The starting design was a 113-residue nanobody directed at protein GrpE from Candidatus Uhrbacteria. All structures and binding effects described here were inferred by computation rather than observed.

Target sequence: MTDANDEVVSDGTVNDEGAGSAVNGGRPTLEEQNAEYLAGWKRALADYENLQKRNSEARDDDRRRVRINMAQELLPVVDNFDQAIKFAPTEVPDNLKSWFAGIQHIARQFEEVLKSLGVEPIKAVGEAFNPNIHESGGSKFDESKPEHEVIEELIKGWKLGEIVLRPSKVIVNEK

Starting nanobody: QVQLVESGGGLVQPGRSLRLSCAASGYDLSSISVAWYRQAPGKQRELVASIYSTGLTFYADSVKGRFTISRDNGKNTVYLQMNSLKPEDTAVYYCNVDADDYWGQGTQVTVSS

Predicted structure:
Amino acid sequence: MTDANDEVVSDGTVNDEGAGSAVNGGRPTLEEQNAEYLAGWKRALADYENLQKRNSEARDDDRRRVRINMAQELLPVVDNFDQAIKFAPTEVPDNLKSWFAGIQHIARQFEEVLKSLGVEPIKAVGEAFNPNIHESGGSKFDESKPEHEVIEELIKGWKLGEIVLRPSKVIVNEK
Amino acid sequence: QVQLVESGGGLVQPGRSLRLSCAASGYDLSSISVAWYRQAPGKQRELVASIYSTGLTFYADSVKGRFTISRDNGKNTVYLQMNSLKPEDTAVYYCNVDADDYWGQGTQVTVSS
């Protein structure tokens, strides 16, 4: 039963058996059938478009998740290179200079891989301390710089767009 | 204030052991890199051992197998365990967390019979 089942109600028009369904002895007119099929088609098209949008969003989320996972697995390697270079002798022996330059080049290549994943370093030295992107590892006093400015970076921080993968570990100016 | 304090040095006979400590105030030593250096009279300061933020450790060839660097985050302290000491290990030992100017006074290690 339909629709009214419609329960047909006279609205002041004579001889119509209510809403258009009743006009032909309970059968919808061709115009009523066409309107119903059009509405169904429009609904199906909207459902299809919504599904396609959800699929596209899911693929974008998956790609972003993979980039984040890859970047996070690379961060210890980048940190190890940064720290090896930091502790290298001030004067590299002449017979090792070309080898050491090669190591520095490889370290830069790892940072370029992060960049190719959309991962950028967090700006630290010279910025105002921001606990959303920086983590304090200590403080110094430098009267030539503003209070709460980051004055050293102990460990690089990294972000993908607005997502902070790891905050920078920093030393902050405290007066 | 940022401060690094080395301790544990002394005069010992060859073949004996010492444990050096690097304690920090104003730095949080957990999860950062720390290195031990030494400087003998008339020589340049040289890297002895390092421990990275990742836990990776490195040793100079001259101390490999005899020295062990370790970290105790609960005490905010890094240690250098020096076993089988030789006269060639005689030096002032320093800890350092960065290439900038935070060198302590060091601790003297003298190995002599």

Residues are numbered sequentially along each chain, not by an antibody scheme. The nanobody covered a helical face of GrpE and the neighbouring strands and loops. On the helical side, its S33, A35, S50 and Y52 surrounded target F87, while S53 and T54 hydrogen-bonded to target Q83 and N80, respectively. On the strand side, its Y27 and I32 lay against target L154, and D28 formed a salt bridge with target K169.

## Design 1: Y52V and S53A

What Y52V and S53A did, in the prediction, was sharply reduce binding. In CDR2, Y52 had covered target N80, Q83, A84 and F87, and S53 had hydrogen-bonded to Q83. The variant could not be placed reliably, perhaps because valine lacks the ring's reach and alanine the hydroxyl.

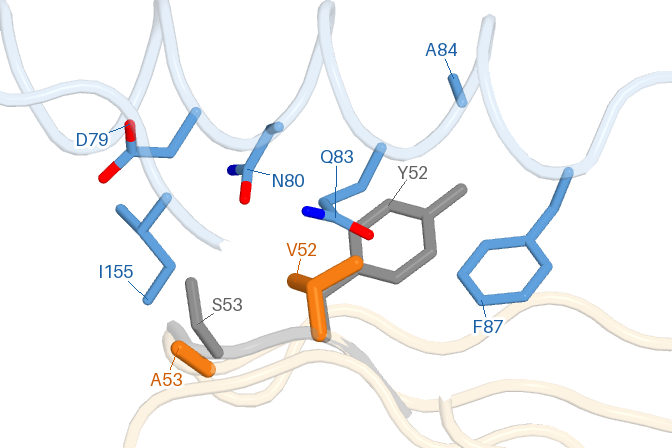
Y52V and S53A near target N80, Q83, A84 and F87, with old side chains gray, new ones orange and target residues blue. Only one of the repeated predictions is pictured each time, with dashes for its possible hydrogen bonds; the discussion ignores those that don't recur across predictions.

## Design 2: D98E and Y102N

With D98E and Y102N applied to the starting design, predicted binding was greatly reduced. In CDR3, D98 had sat near the like-charged target E152, and Y102 against target K140. No dependable pose emerged. Glutamate retains the potential repulsion, while asparagine offers less surface to lysine.

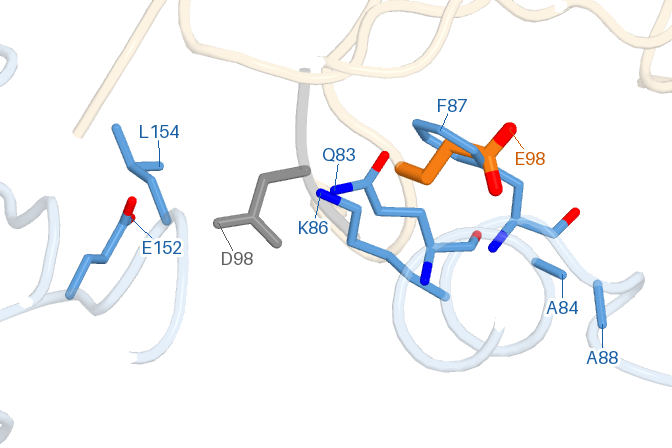
D98E, laid onto the earlier pose, near target K86, E152 and L154.

## Design 3: S31D and S33A

The short version for S31D and S33A in CDR1: better predicted binding. Position 31 remained peripheral, grazing target I155. A33 lost serine's hydrogen bond to target K86 but still packed against Q83 and F87, where a methyl group may suit the aromatic ring. Elsewhere, the backbones of nanobody Q1 and V2 gained hydrogen bonds to target K140 and E152, D98 no longer lay near E152, and Y102 left K140. Neither substitution could be credited alone, and both were carried forward in the best design so far.

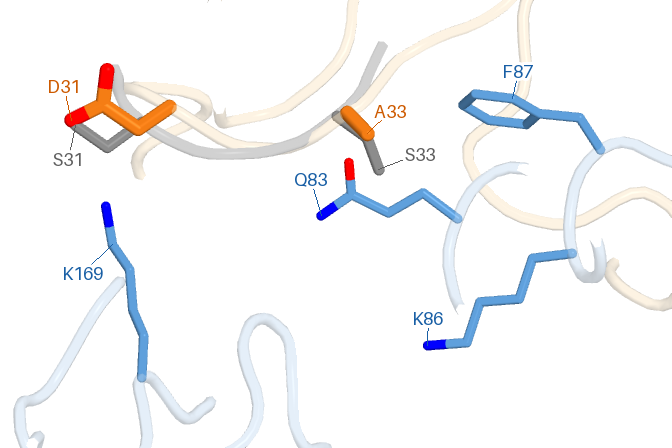
S31D and S33A with target Q83, K86, F87 and K169.

## Design 4: D28Q and S30D

D28Q and S30D left computed binding essentially as it was, and were not kept. Q28 lost the salt bridge and packing with target K169, but CDR1 retained its backbone hydrogen bonds, from position 28 to target G137 and from 30 to K169. The salt bridge may have been dispensable, or the new charge at 30 may have compensated.

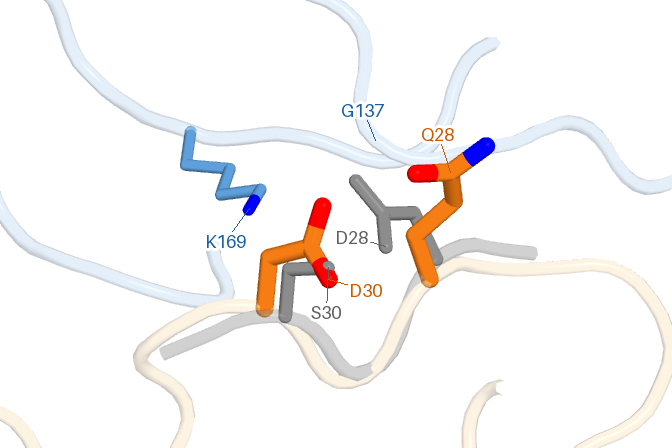
D28Q and S30D beside target G137 and K169.

## Design 5: G26K and A35P

With G26K and A35P, modelled binding fell far below that of the best design so far, and the pose became uncertain. In CDR1, G26 had brushed target G138 and S139, and A35 had rested on F87. Lysine may crowd that target loop, and proline may distort the nanobody's strand.

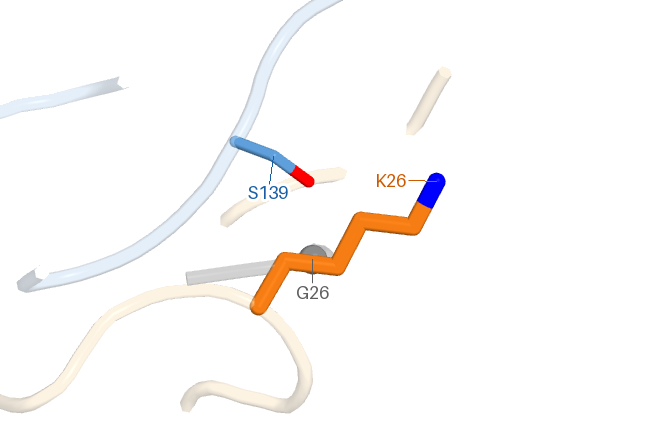
G26K beside target S139.

## Design 6: Y27D and Y52F

The forecast for Y27D and Y52F was much worse binding, with no trustworthy placement. Nanobody Y27 had packed against target I171, a hydrophobic partner ill suited to aspartate. Y52F kept the ring that had covered the target helix, removing only its hydroxyl.

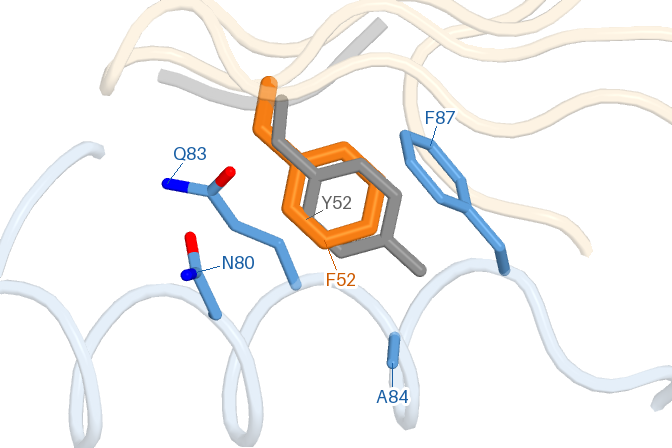
Y52F with target N80, Q83, A84 and F87.

## Design 7: A33V and Y52F

A33V and Y52F severely weakened predicted binding, leaving the complex unresolved. Both nanobody positions had touched target Q83 and F87. Branched valine may have overfilled the space alanine occupied, although the shared Y52F also remained a possible cause.

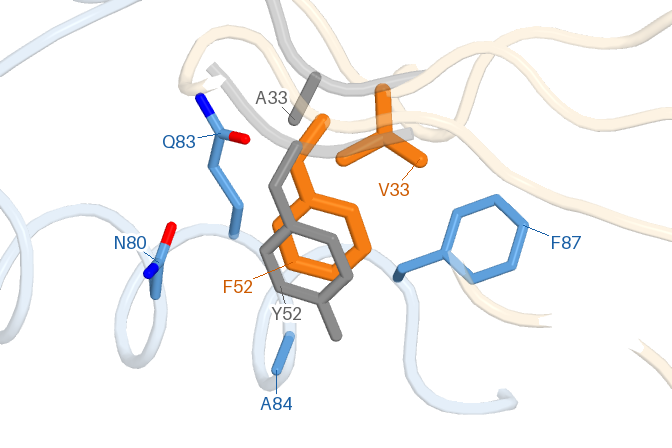
A33V and Y52F near target Q83 and F87.

## Design 8: G26Y and A99I

With G26Y and A99I in place, binding was expected to be greatly reduced, and no convincing pose was found. Nanobody G26 had skirted target S139, while A99 in CDR3 had made a backbone hydrogen bond with target K86. Larger side chains might obstruct either close approach.

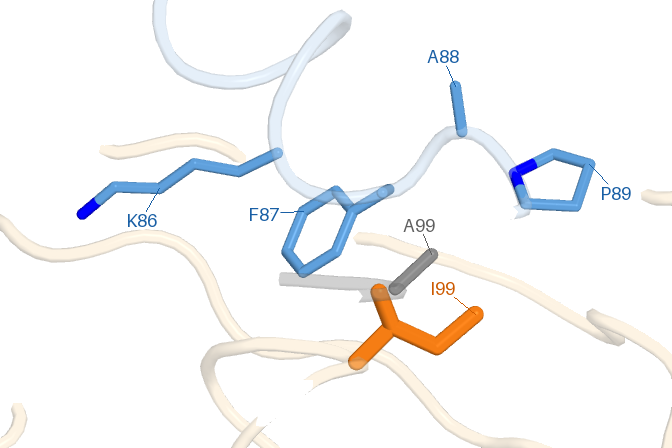
A99I near target K86, F87, A88 and P89.

## Design 9: A35M and D98Y

For A35M and D98Y, the prediction was far worse binding. Nanobody A35 and D98 had packed against target F87 and K86, respectively. The variant had no reliable fit, possibly because both replacements added bulk beside these adjacent target residues.

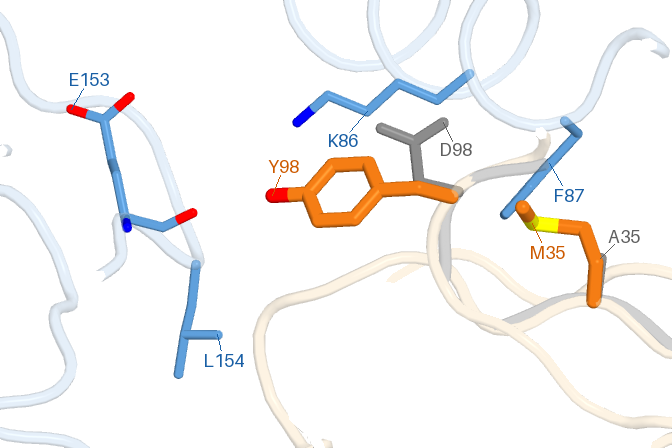
A35M and D98Y, laid onto the earlier pose, near target K86 and F87.

## Design 10: D31T and I32F

D31T and I32F cut computed binding steeply. In CDR1, D31 had only grazed target I155, whereas I32 had packed against L154. The new contacts could not be established, but a rigid ring may fit this strand surface less well than isoleucine.

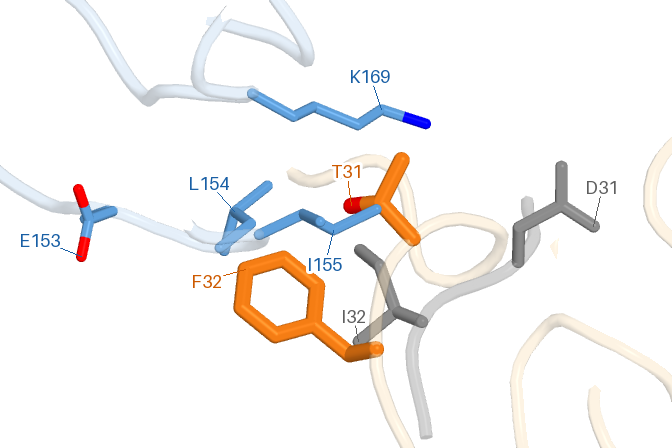
D31T and I32F, laid onto the earlier pose, near target L154, I155 and K169.

## Design 11: I51T and L56Y

With I51T and L56Y in CDR2, predicted binding was greatly diminished and the pose was in doubt. I51 had scarcely touched target F87, and L56 had merely skimmed N80. Such light contacts did not explain the loss.

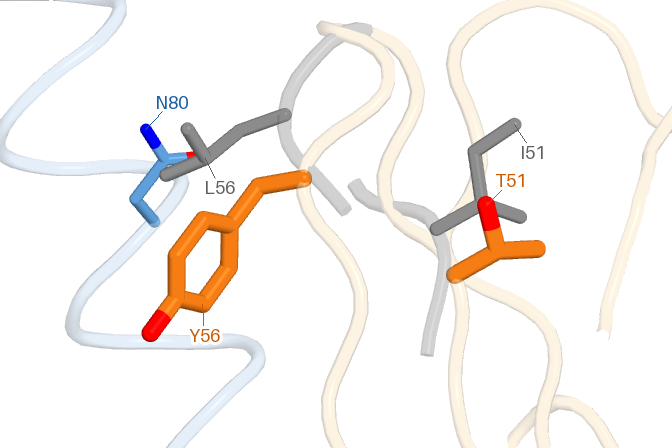
I51T and L56Y with target N80.

## Design 12: I51L and D100I

The computed verdict on I51L and D100I was little change, so neither was retained. Nanobody L51 made no consistent target contact, and I100 traded aspartate's hydrogen bond to target T90 for a glancing touch on E152. Hydrogen bonds from nanobody Q1, V2 and Y37 also disappeared, suggesting that these contacts were not essential.

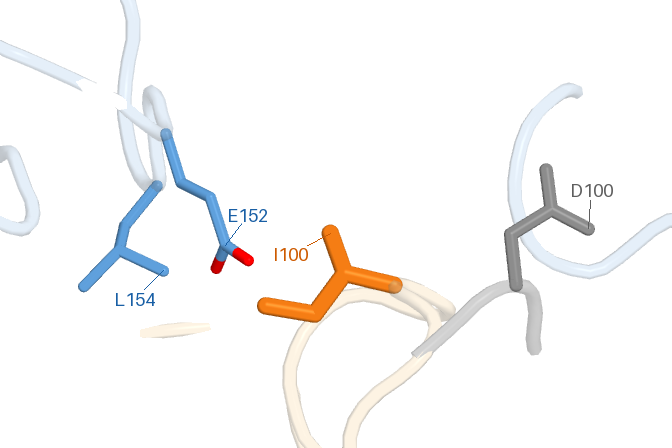
D100I near target E152 and L154, with the old binder laid onto the new pose.

## Design 13: L56Q and V97T

L56Q and V97T lowered modelled binding drastically, and the nanobody could not be positioned with assurance. Its L56 had lightly touched target N80, and its V97 had brushed K86 and F87. Both substitutions made hydrophobic positions polar, but the sparse contacts left the cause unclear.

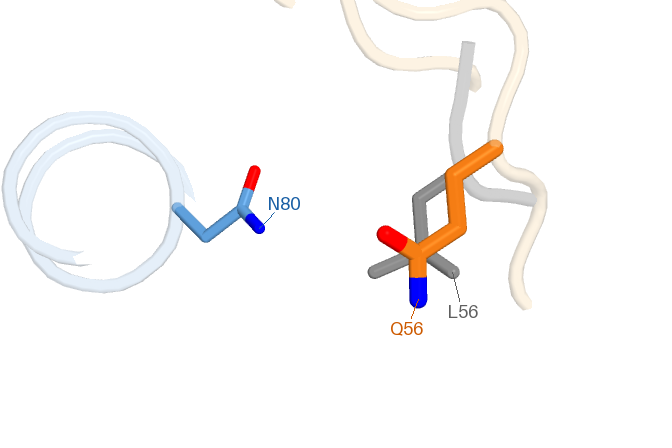
L56Q, laid onto the earlier pose, beside target N80.

## Design 14: Y52F and T57I

With Y52F and T57I in CDR2, predicted binding was enhanced, and this became the best design so far. F52 preserved tyrosine's packing on target N80, Q83, A84 and F87. Position 57 had no persistent target contact before or after, but neighbouring L56 now packed against N80. Backbone hydrogen bonds from nanobody Q1, V2 and A99 were lost.

The gain could not be assigned to either substitution. Because F52 was tolerated here, Y27D and A33V became the likelier causes of the losses in designs 6 and 7, although those designs also lacked I57.

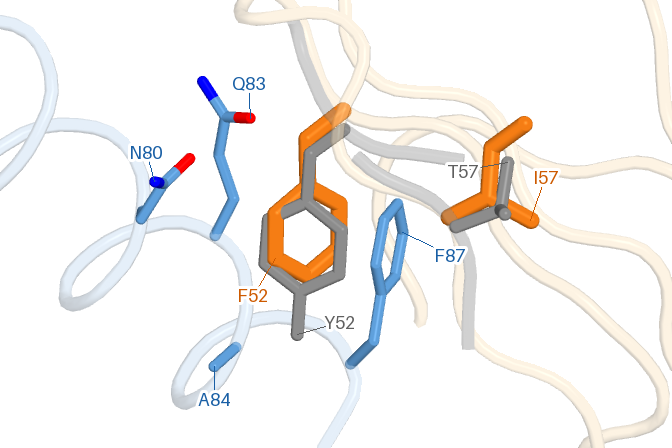
Y52F and T57I with target N80, Q83, A84 and F87.

## Design 15: S50V and F52M

The outlook for S50V and F52M in CDR2 was worse predicted binding. V50 packed against target F87 as serine had. M52 still touched N80, Q83 and A84 but lost F87, suggesting that an aromatic ring spanned this surface better, though V50 may also have contributed.

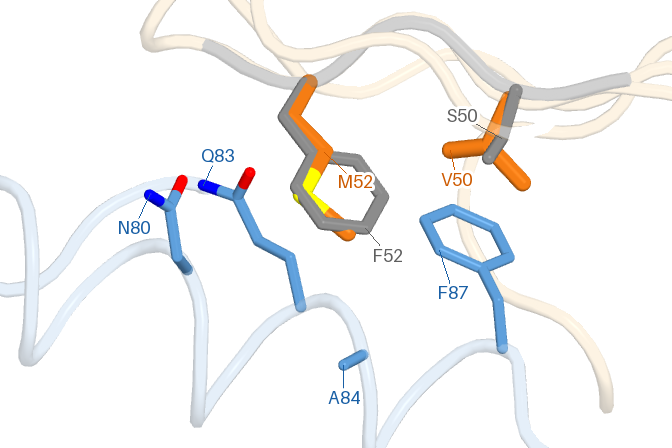
S50V and F52M near target N80, Q83, A84 and F87.

## What the predictions favored

Design 14 was the best overall, carrying S31D, S33A, Y52F and T57I. It was predicted to bind better than the starting nanobody, with moderate confidence in the modelled interface.

Final nanobody: QVQLVESGGGLVQPGRSLRLSCAASGYDLSDIAVAWYRQAPGKQRELVASIFSTGLIFYADSVKGRFTISRDNGKNTVYLQMNSLKPEDTAVYYCNVDADDYWGQGTQVTVSS

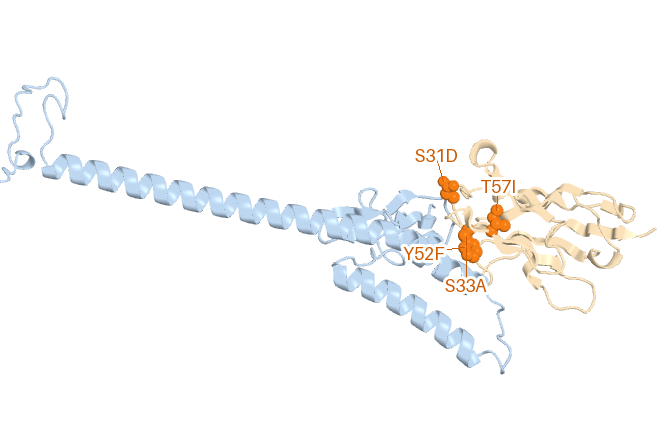
The final complex, with the target pale blue, the nanobody pale orange and side chains that differ from the start as orange spheres.

Against the target helix, the predictions favored an aromatic ring at nanobody position 52, small side chains at 33, 35 and 50 around F87, and hydrogen-bonding S53 and T54 facing Q83 and N80. Against the strands, they favored keeping hydrophobic Y27 and I32 on target L154, I155 and I171. CDR1 backbone hydrogen bonds to G137 and K169 persisted when the side chains at 28 and 30 changed.

Because substitutions came in pairs, the cautions are inferences. The predictions argued against bulk at nanobody positions 26, 33, 35 and 99, a charge at 27, loss of the ring at 52, and polar replacements at 51, 56 and 97.